The site to be covered on this target, a carboxymuconolactone decarboxylase-like domain-containing protein from Actinomycetes, mixes exposed hydrophobic side chains with glutamates, arginines and open stretches of backbone. A binder has to bury the nonpolar surface without depriving the neighbouring polar groups of partners.

Target sequence: MRSPEDVERGRARFAEIMSFPAPTSDVPFVRDGVVASVFGDLWTRDGLSDRDRRLISITCACQSAVPGAIEQHLRAALGSGDLSMAELQEFLLHFAYYAGWPRASQVHQILTALAAELGPETEAPA

Starting design, an 80-residue minibinder: MSQRQRVLRFILAHLASLLRQGLLPDPEKFVEEYIPIHIKDFKKYFKTKEEKEELARAARRVVREYKESGGSEEFFRKYR

Modelled complex:
Amino acid sequence: MRSPEDVERGRARFAEIMSFPAPTSDVPFVRDGVVASVFGDLWTRDGLSDRDRRLISITCACQSAVPGAIEQHLRAALGSGDLSMAELQEFLLHFAYYAGWPRASQVHQILTALAAELGPETEAPA
Amino acid sequence: MSQRQRVLRFILAHLASLLRQGLLPDPEKFVEEYIPIHIKDFKKYFKTKEEKEELARAARRVVREYKESGGSEEFFRKYR
């Protein structure tokens, strides 16, 4: 069971990366795994930038075809300003070539909906 | 629609998408933590006290409407 300090570090980092408050739960998968280990340990390392780590996480979510995870990671990337809509469109094209066009079409639909929320003249926030 | 109004809509749609996922046992507590995160993330659009209060009121309204609707599809369509 991770220390309260490890959990709090994970919560702070989760909010920075995901742009919403980390779930509050005593379930080990959530508390010790997602919050303390993923966001507290992994996302606090220096070896890759936040932007690079986002692209890896987005790729994994897209490859797993989990629409909720895809949407939340894309929203966080846009909201933080780490990736622009233009950069995410380039990511989508790159992903399609390597992962296949049917799966990429699902990601395209999600990204298109997010672009509509921001509007045609709106750049990515922040 | 102004850029700030578009950003506000994006923030409210994000909150609604999290409510749809169904893993928020206490939406009123969640939204109180959600608001300051977005004020920080979208700092250039929410500078004055009035602008920050607008975001806070709008986000709290989303949660109130969610609870009143019972999470109906009509509610989620409004915040799409």

The binder's first helix runs along the target's Gln72, Arg75, Glu117 and Leu118, and its second crosses the target's loop of Ser19, Phe20 and Pro21. Each mutant is built on the running best and compared with it, and residues belong to the binder unless assigned to the target. All structures here are models, and all binding effects are predicted by scoring their interfaces, not measured.

If Arg9 is changed to His, binding is likely to be comparable. From the first helix, Arg9 hydrogen-bonds to the target's backbone at Ala116 and Glu117. The shorter His loses these bonds but still rests against that glutamate, while Ser17 gains a bond to the target's Glu71. The Arg9 bonds thus appear dispensable, and the starting design remains the running best.

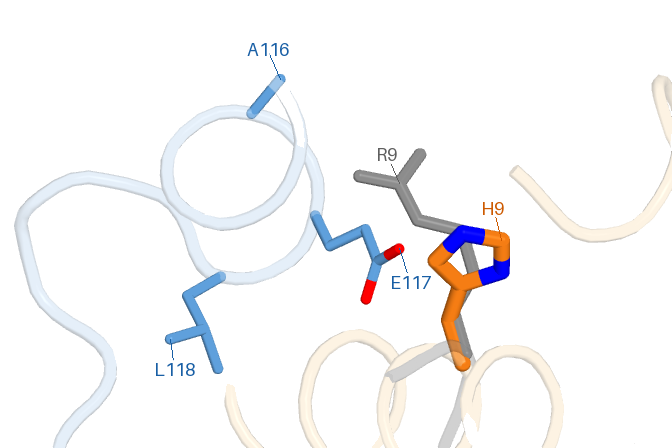
Arg9 to His beside the target's Ala116, Glu117 and Leu118, with the old side chain gray, the new one orange and target residues blue. Dashes in these pictures mark polar contacts in a single prediction; a bond that most other predictions lack is treated as absent in the text.

The mutant combining Gln3 to Arg, Leu12 to Ser and Tyr34 to Phe is predicted to be a far better binder than the running best. Gln3 bonds to the target's Glu121 backbone, whereas Arg3 bonds to its Leu118 and Gly119 backbone, where carbonyls at a helix end should suit a cation. Position 12 makes no lasting contact either way, and Phe34 covers the target's Phe20 and Pro21 as Tyr did. Arg6 gains contact with the target's Leu118, and Phe10 with its Leu78. No edit can be credited alone, and all three are carried forward.

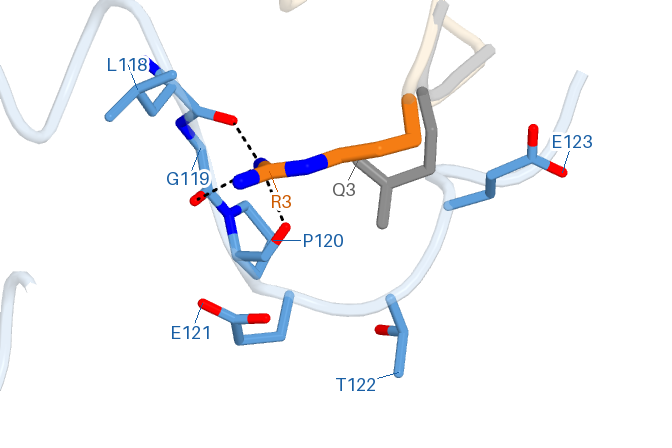
Gln3 to Arg near the target's Leu118, Gly119 and Glu121.

With Arg9 to Lys, Leu23 to Ala and Glu33 to Arg in place, predicted binding falls sharply. Glu33, in the second helix, forms a salt bridge with the target's Arg11, so Arg33 sets like charges together, the likeliest cause. Lys9 also loses the backbone bond to the target's Ala116, while loop position 23 stays clear of the target.

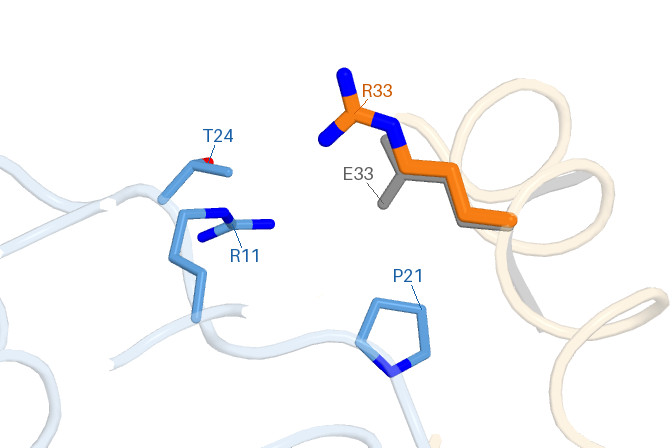
Glu33 to Arg beside the target's Arg11 and Pro21.

If Leu23 to Phe and Ile37 to Trp are made, binding is likely to be much poorer. Ile37 nestles among the target's Ala15, Ser19, Phe20 and Pro21. Trp reaches its Glu16 but leaves Ser19 and Phe20, suggesting that the indole is too bulky for this spot. Phe23 newly touches the target's Pro23, yet contacts at Arg9, His14 and Phe34 are lost.

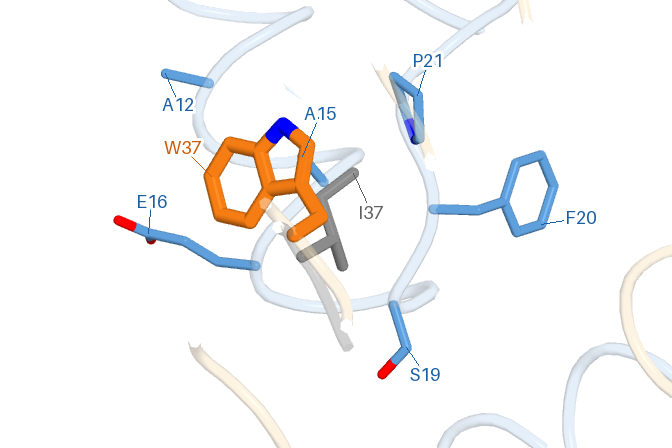
Ile37 to Trp among the target's Ala15, Glu16, Ser19, Phe20 and Pro21.

The mutant carrying Arg6 to Leu and Phe42 to Arg is expected to bind far worse than the running best. Arg6 lies along the target's Leu118 and Gly119, and Phe42, just past the second helix, covers its Gly79. The mutant cannot be placed reliably, so its contacts are unknown. Losing a long side chain at one position or a flat, nonpolar one at the other could each be responsible.

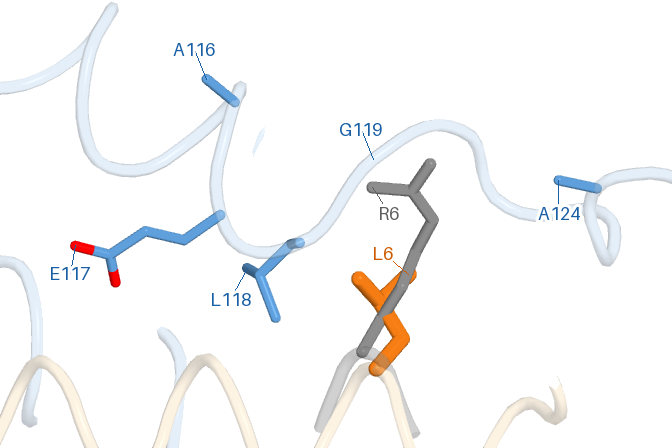
Arg6 to Leu, laid onto the earlier design's pose, near the target's Leu118 and Gly119.

With Arg3 to Gln and His14 to Phe in place, predicted binding stays level. Gln3 trades the bonds to the target's Leu118 and Gly119 for bonds to its Glu121. Phe14 fills the place of His against the target's Ser19, Phe20 and Arg75, so either ring seems to fit, although the two edits could offset each other. The running best is unchanged.

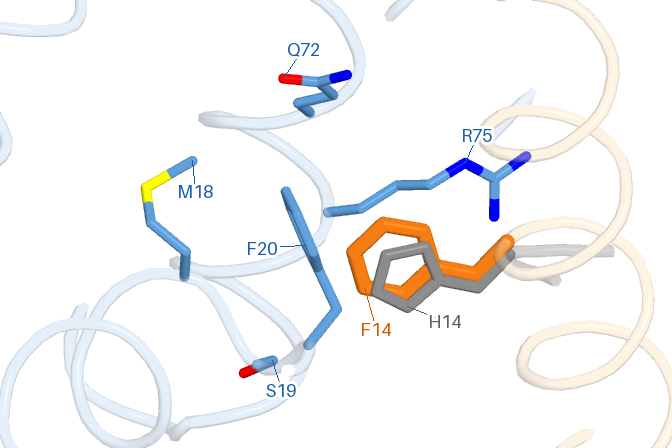
His14 to Phe among the target's Ser19, Phe20 and Arg75.

If Phe34 to Ile, His38 to Arg and Arg80 to Gln are made, binding is likely to be much poorer. No dependable arrangement of the complex emerges. Beforehand, His38 only grazes the target's Ser19 and the terminal Arg80 its Glu117, whereas Phe34 sits on its Phe20 and Pro21. Loss of that aromatic face is a plausible cause, as is crowding by Arg38.

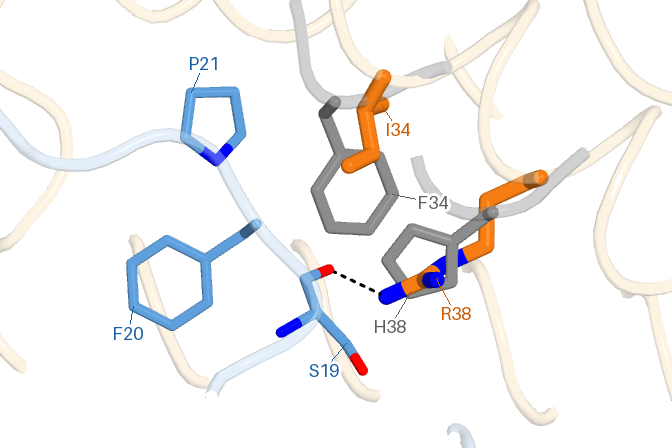
Phe34 to Ile and His38 to Arg at the target's Ser19, Phe20 and Pro21.

The mutant with Ser2 to Arg and Ser17 to Pro is predicted to be a far worse binder than the running best. Its position on the target is uncertain. Ser2 is peripheral, but Ser17 bonds to the target's Glu71 from within the first helix. Proline lacks both the hydroxyl and a backbone NH, so it probably removes that bond and distorts the helix.

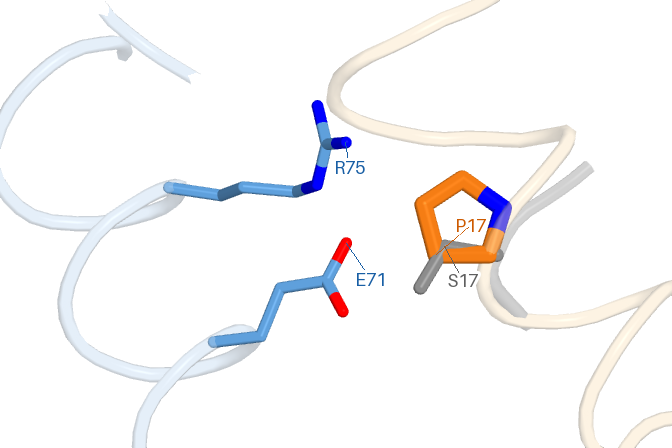
Ser17 to Pro, laid onto the earlier design's pose, near the target's Glu71 and Arg75.

With Ala13 to Gln in place, predicted binding falls steeply. Ala13, in the first helix, lies just at the reach of the target's Arg75 and Glu117. Gln presses against the glutamate, while Arg3 and Arg6 both lose hold of the target's Leu118. The longer side chain seems to wedge the helix away, so a lightly touching residue need not signal spare room.

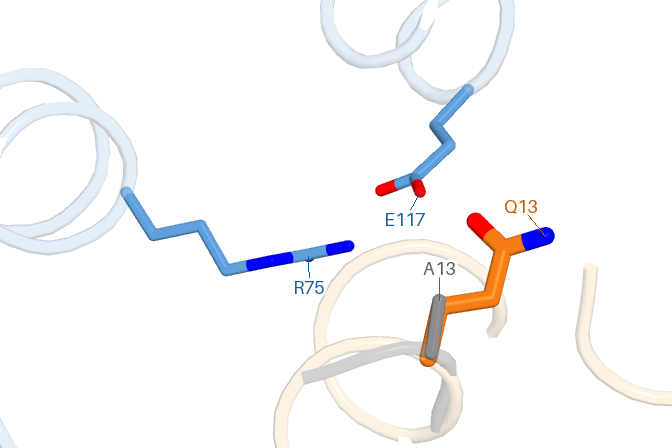
Ala13 to Gln between the target's Arg75 and Glu117.

If Arg3 to Asp and Phe10 to Arg are made, binding is likely to be much poorer. The model finds no trustworthy placement. Phe10 normally sits among the target's Arg75, Leu78, Glu117 and Leu118, and Arg would bring a charge to this partly hydrophobic patch. Asp3 cannot donate the backbone bonds of Arg3 and may be repelled by the target's Glu121.

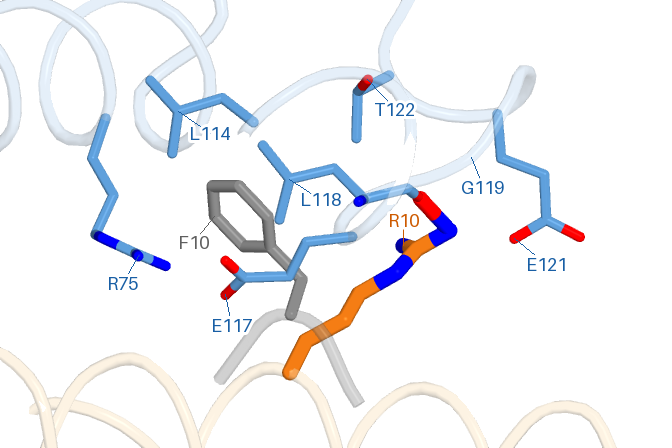
Phe10 to Arg among the target's Arg75, Leu114, Glu117 and Leu118.

The mutant combining Met1 to Phe, Ala13 to Gln and Phe42 to Ile is expected to bind far worse than the running best. It has no reliable docked structure. Met1 only skims the target's tail, and Ile42 removes the ring that covers its Gly79. Since Gln13 is very costly alone, little can be concluded about the other two edits.

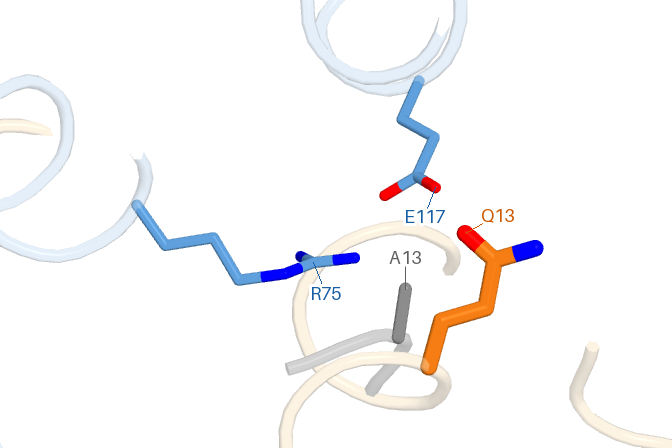
Ala13 to Gln beside the target's Arg75 and Glu117.

With Arg3 to Leu, Leu18 to Ile and Ile37 to Leu in place, predicted binding falls a long way. Leu3 touches the target's Glu121 and Thr122, but its side chain cannot hydrogen-bond. Ile18, in the first helix, keeps the target's Phe20 and loses its Gln72, while Leu37 loses its Ser19. Contacts at Arg6, Arg9 and Phe10 also thin out. Even swaps between isomers may disturb the fit, though their share is unresolved.

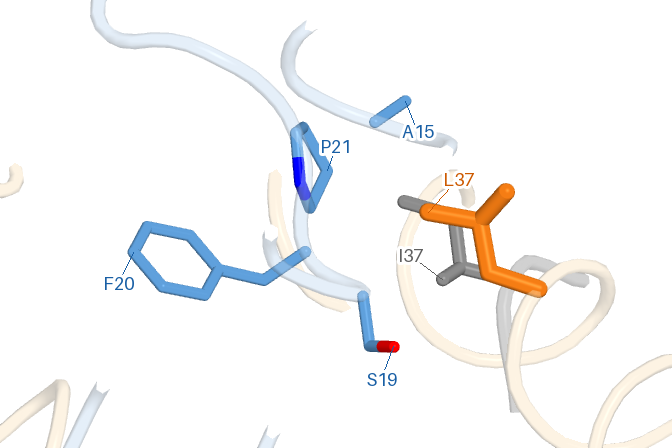
Ile37 to Leu among the target's Ala15, Ser19, Phe20 and Pro21.

If Arg9 to Ala and Phe34 to Tyr are made, binding is likely to be comparable. Ala9 gives up the bond to the target's Ala116, again suggesting that this position matters little. Tyr34 covers the target's Phe20 and Pro21 just as Phe does, so the ring appears more important than the hydroxyl. Neither edit is kept.

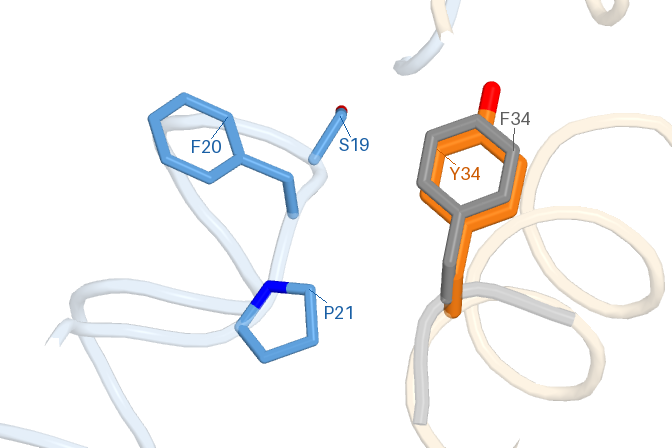
Phe34 to Tyr against the target's Phe20 and Pro21.

The mutant carrying Phe10 to Trp and His14 to Trp is predicted to be a far worse binder than the running best. Its binding mode is unresolved. The original rings lie a helical turn apart, and both touch the target's Arg75. A pair of indoles probably overfills this space, although either might be tolerated alone.

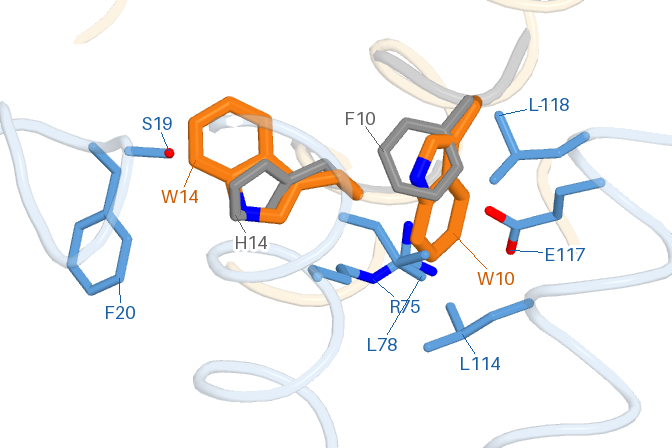
Phe10 to Trp and His14 to Trp, laid onto the earlier design's pose, near the target's Phe20, Arg75, Leu78 and Leu118.

With Arg6 to Tyr, Phe30 to Tyr and Asp41 to Asn in place, predicted binding falls sharply. Tyr6 keeps the target's Leu118 but loses its Gly119. In the second helix, Tyr30 keeps the target's Pro21 but leaves its Phe20, as does Phe34. Asn41 lacks the bond that Asp makes to the target's Ser19 and the contact with its Gly79. Both helices appear to loosen, and the edits cannot be separated here.

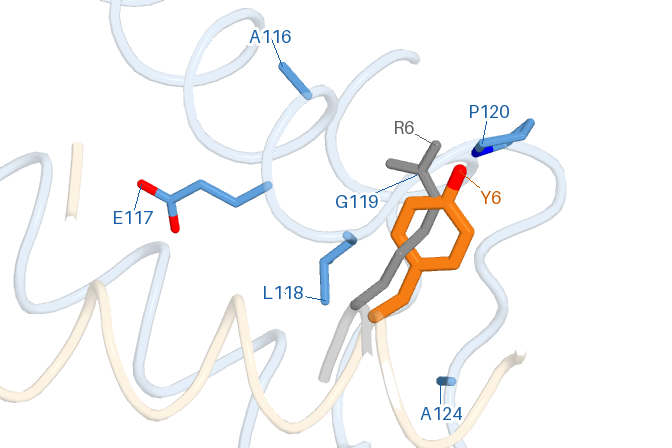
Arg6 to Tyr near the target's Glu117, Leu118 and Gly119.

If Arg3 to Gln is made alone, binding is likely to be poorer. The bonds to the target's Leu118 and Gly119 backbone disappear, and Gln merely brushes its Glu121 and Thr122. This isolates a benefit of Arg3, and hints that Phe14 may have compensated when it accompanied the same edit.

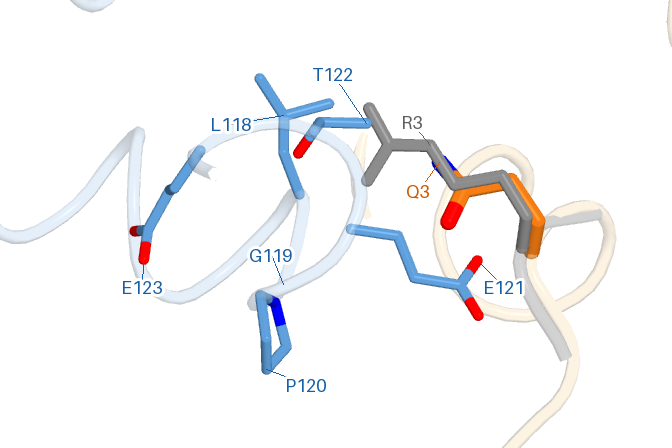
Arg3 to Gln near the target's Leu118, Gly119, Glu121 and Thr122.

The Asp41 to Asn mutant is predicted to be a better binder than the running best. Asn keeps the bond to the target's Ser19 and the contact with its Gly79, and Gln21 newly meets its Gly68. These contacts hardly explain the gain, but a neutral amide may be cheaper to bury than a carboxylate. The earlier loss with Asn41 therefore probably arises from Tyr6, Tyr30 or both. Asn41 is carried forward.

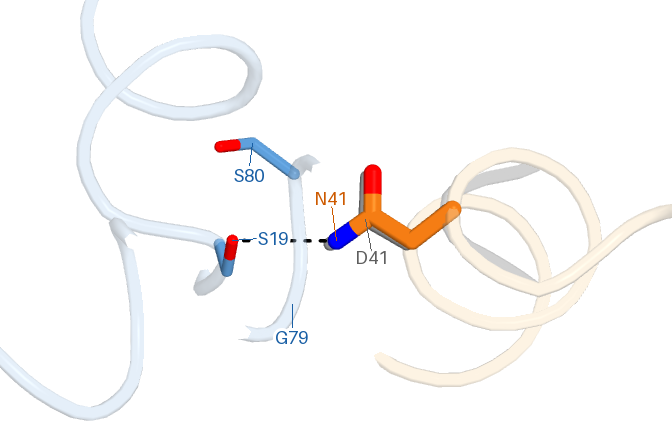
Asp41 to Asn beside the target's Ser19, Gly79 and Ser80.

With Ile37 to Val in place, predicted binding falls steeply. Val retains the target's Ser19 but no longer reaches its Ala15, Phe20 or Pro21, and Leu18, Gln21 and Asn41 also lose contacts. Removing a single carbon seems to leave the site underfilled. Together with the Trp and Leu mutants, this suggests a need for both the size and the shape of Ile.

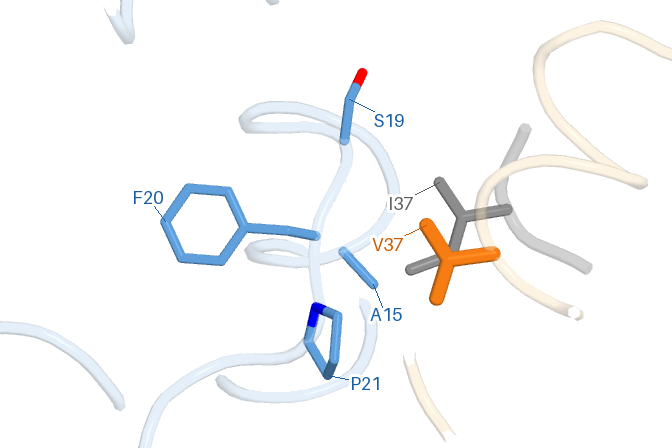
Ile37 to Val among the target's Ala15, Ser19, Phe20 and Pro21.

If Leu24 to Ala and His38 to Gln are made, binding is likely to be better. Leu24, in the loop between the helices, only skims the target's Phe20, and Ala makes no lasting contact. Gln38 preserves the bond that His now makes to the target's Ser19 backbone, and Ala13 settles against its Glu117. These small shifts do not reveal which edit helps, and both are carried forward.

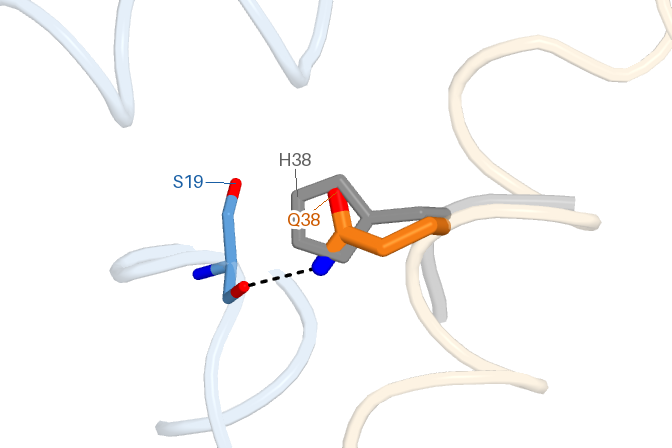
His38 to Gln beside the target's Ser19.

This last mutant is the best overall, with a confidently modelled interface and far better predicted binding than the start. It carries Gln3 to Arg, Leu12 to Ser, Leu24 to Ala, Tyr34 to Phe, His38 to Gln and Asp41 to Asn.

Final design: MSRRQRVLRFISAHLASLLRQGLAPDPEKFVEEFIPIQIKNFKKYFKTKEEKEELARAARRVVREYKESGGSEEFFRKYR

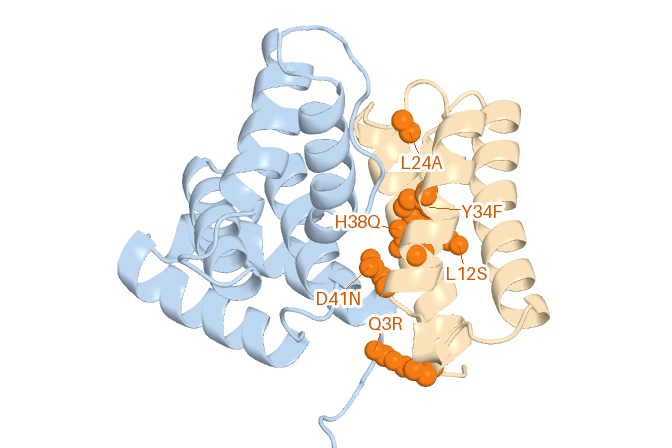
The whole final complex, with the target pale blue, the binder pale orange and side chains that differ from the start as orange spheres.

The predictions favor close nonpolar packing edged by polar contacts. Around the target's Phe20 and Pro21, they favor Ile37 supported by Leu18, Phe30 and either Phe or Tyr at 34. Along the target's Arg75 and Leu118, they favor Phe10, a small Ala13 and a modest ring at 14, with Arg6 alongside. At the edges, they favor Arg3 for the target's Leu118 backbone and Glu121, Ser17 for its Glu71 and Gln72, Glu33 for its Arg11, and neutral amides at 38 and 41 for its Ser19, with Phe42 over its Gly79. Position 9 is comparatively permissive. The clearest things to avoid are Gln at 13 and Val at 37. Mutants with several edits also argue, less directly, against Trp or Leu at 37, paired Trp at 10 and 14, a charge at 10, proline within the first helix and a positive residue facing the target's Arg11.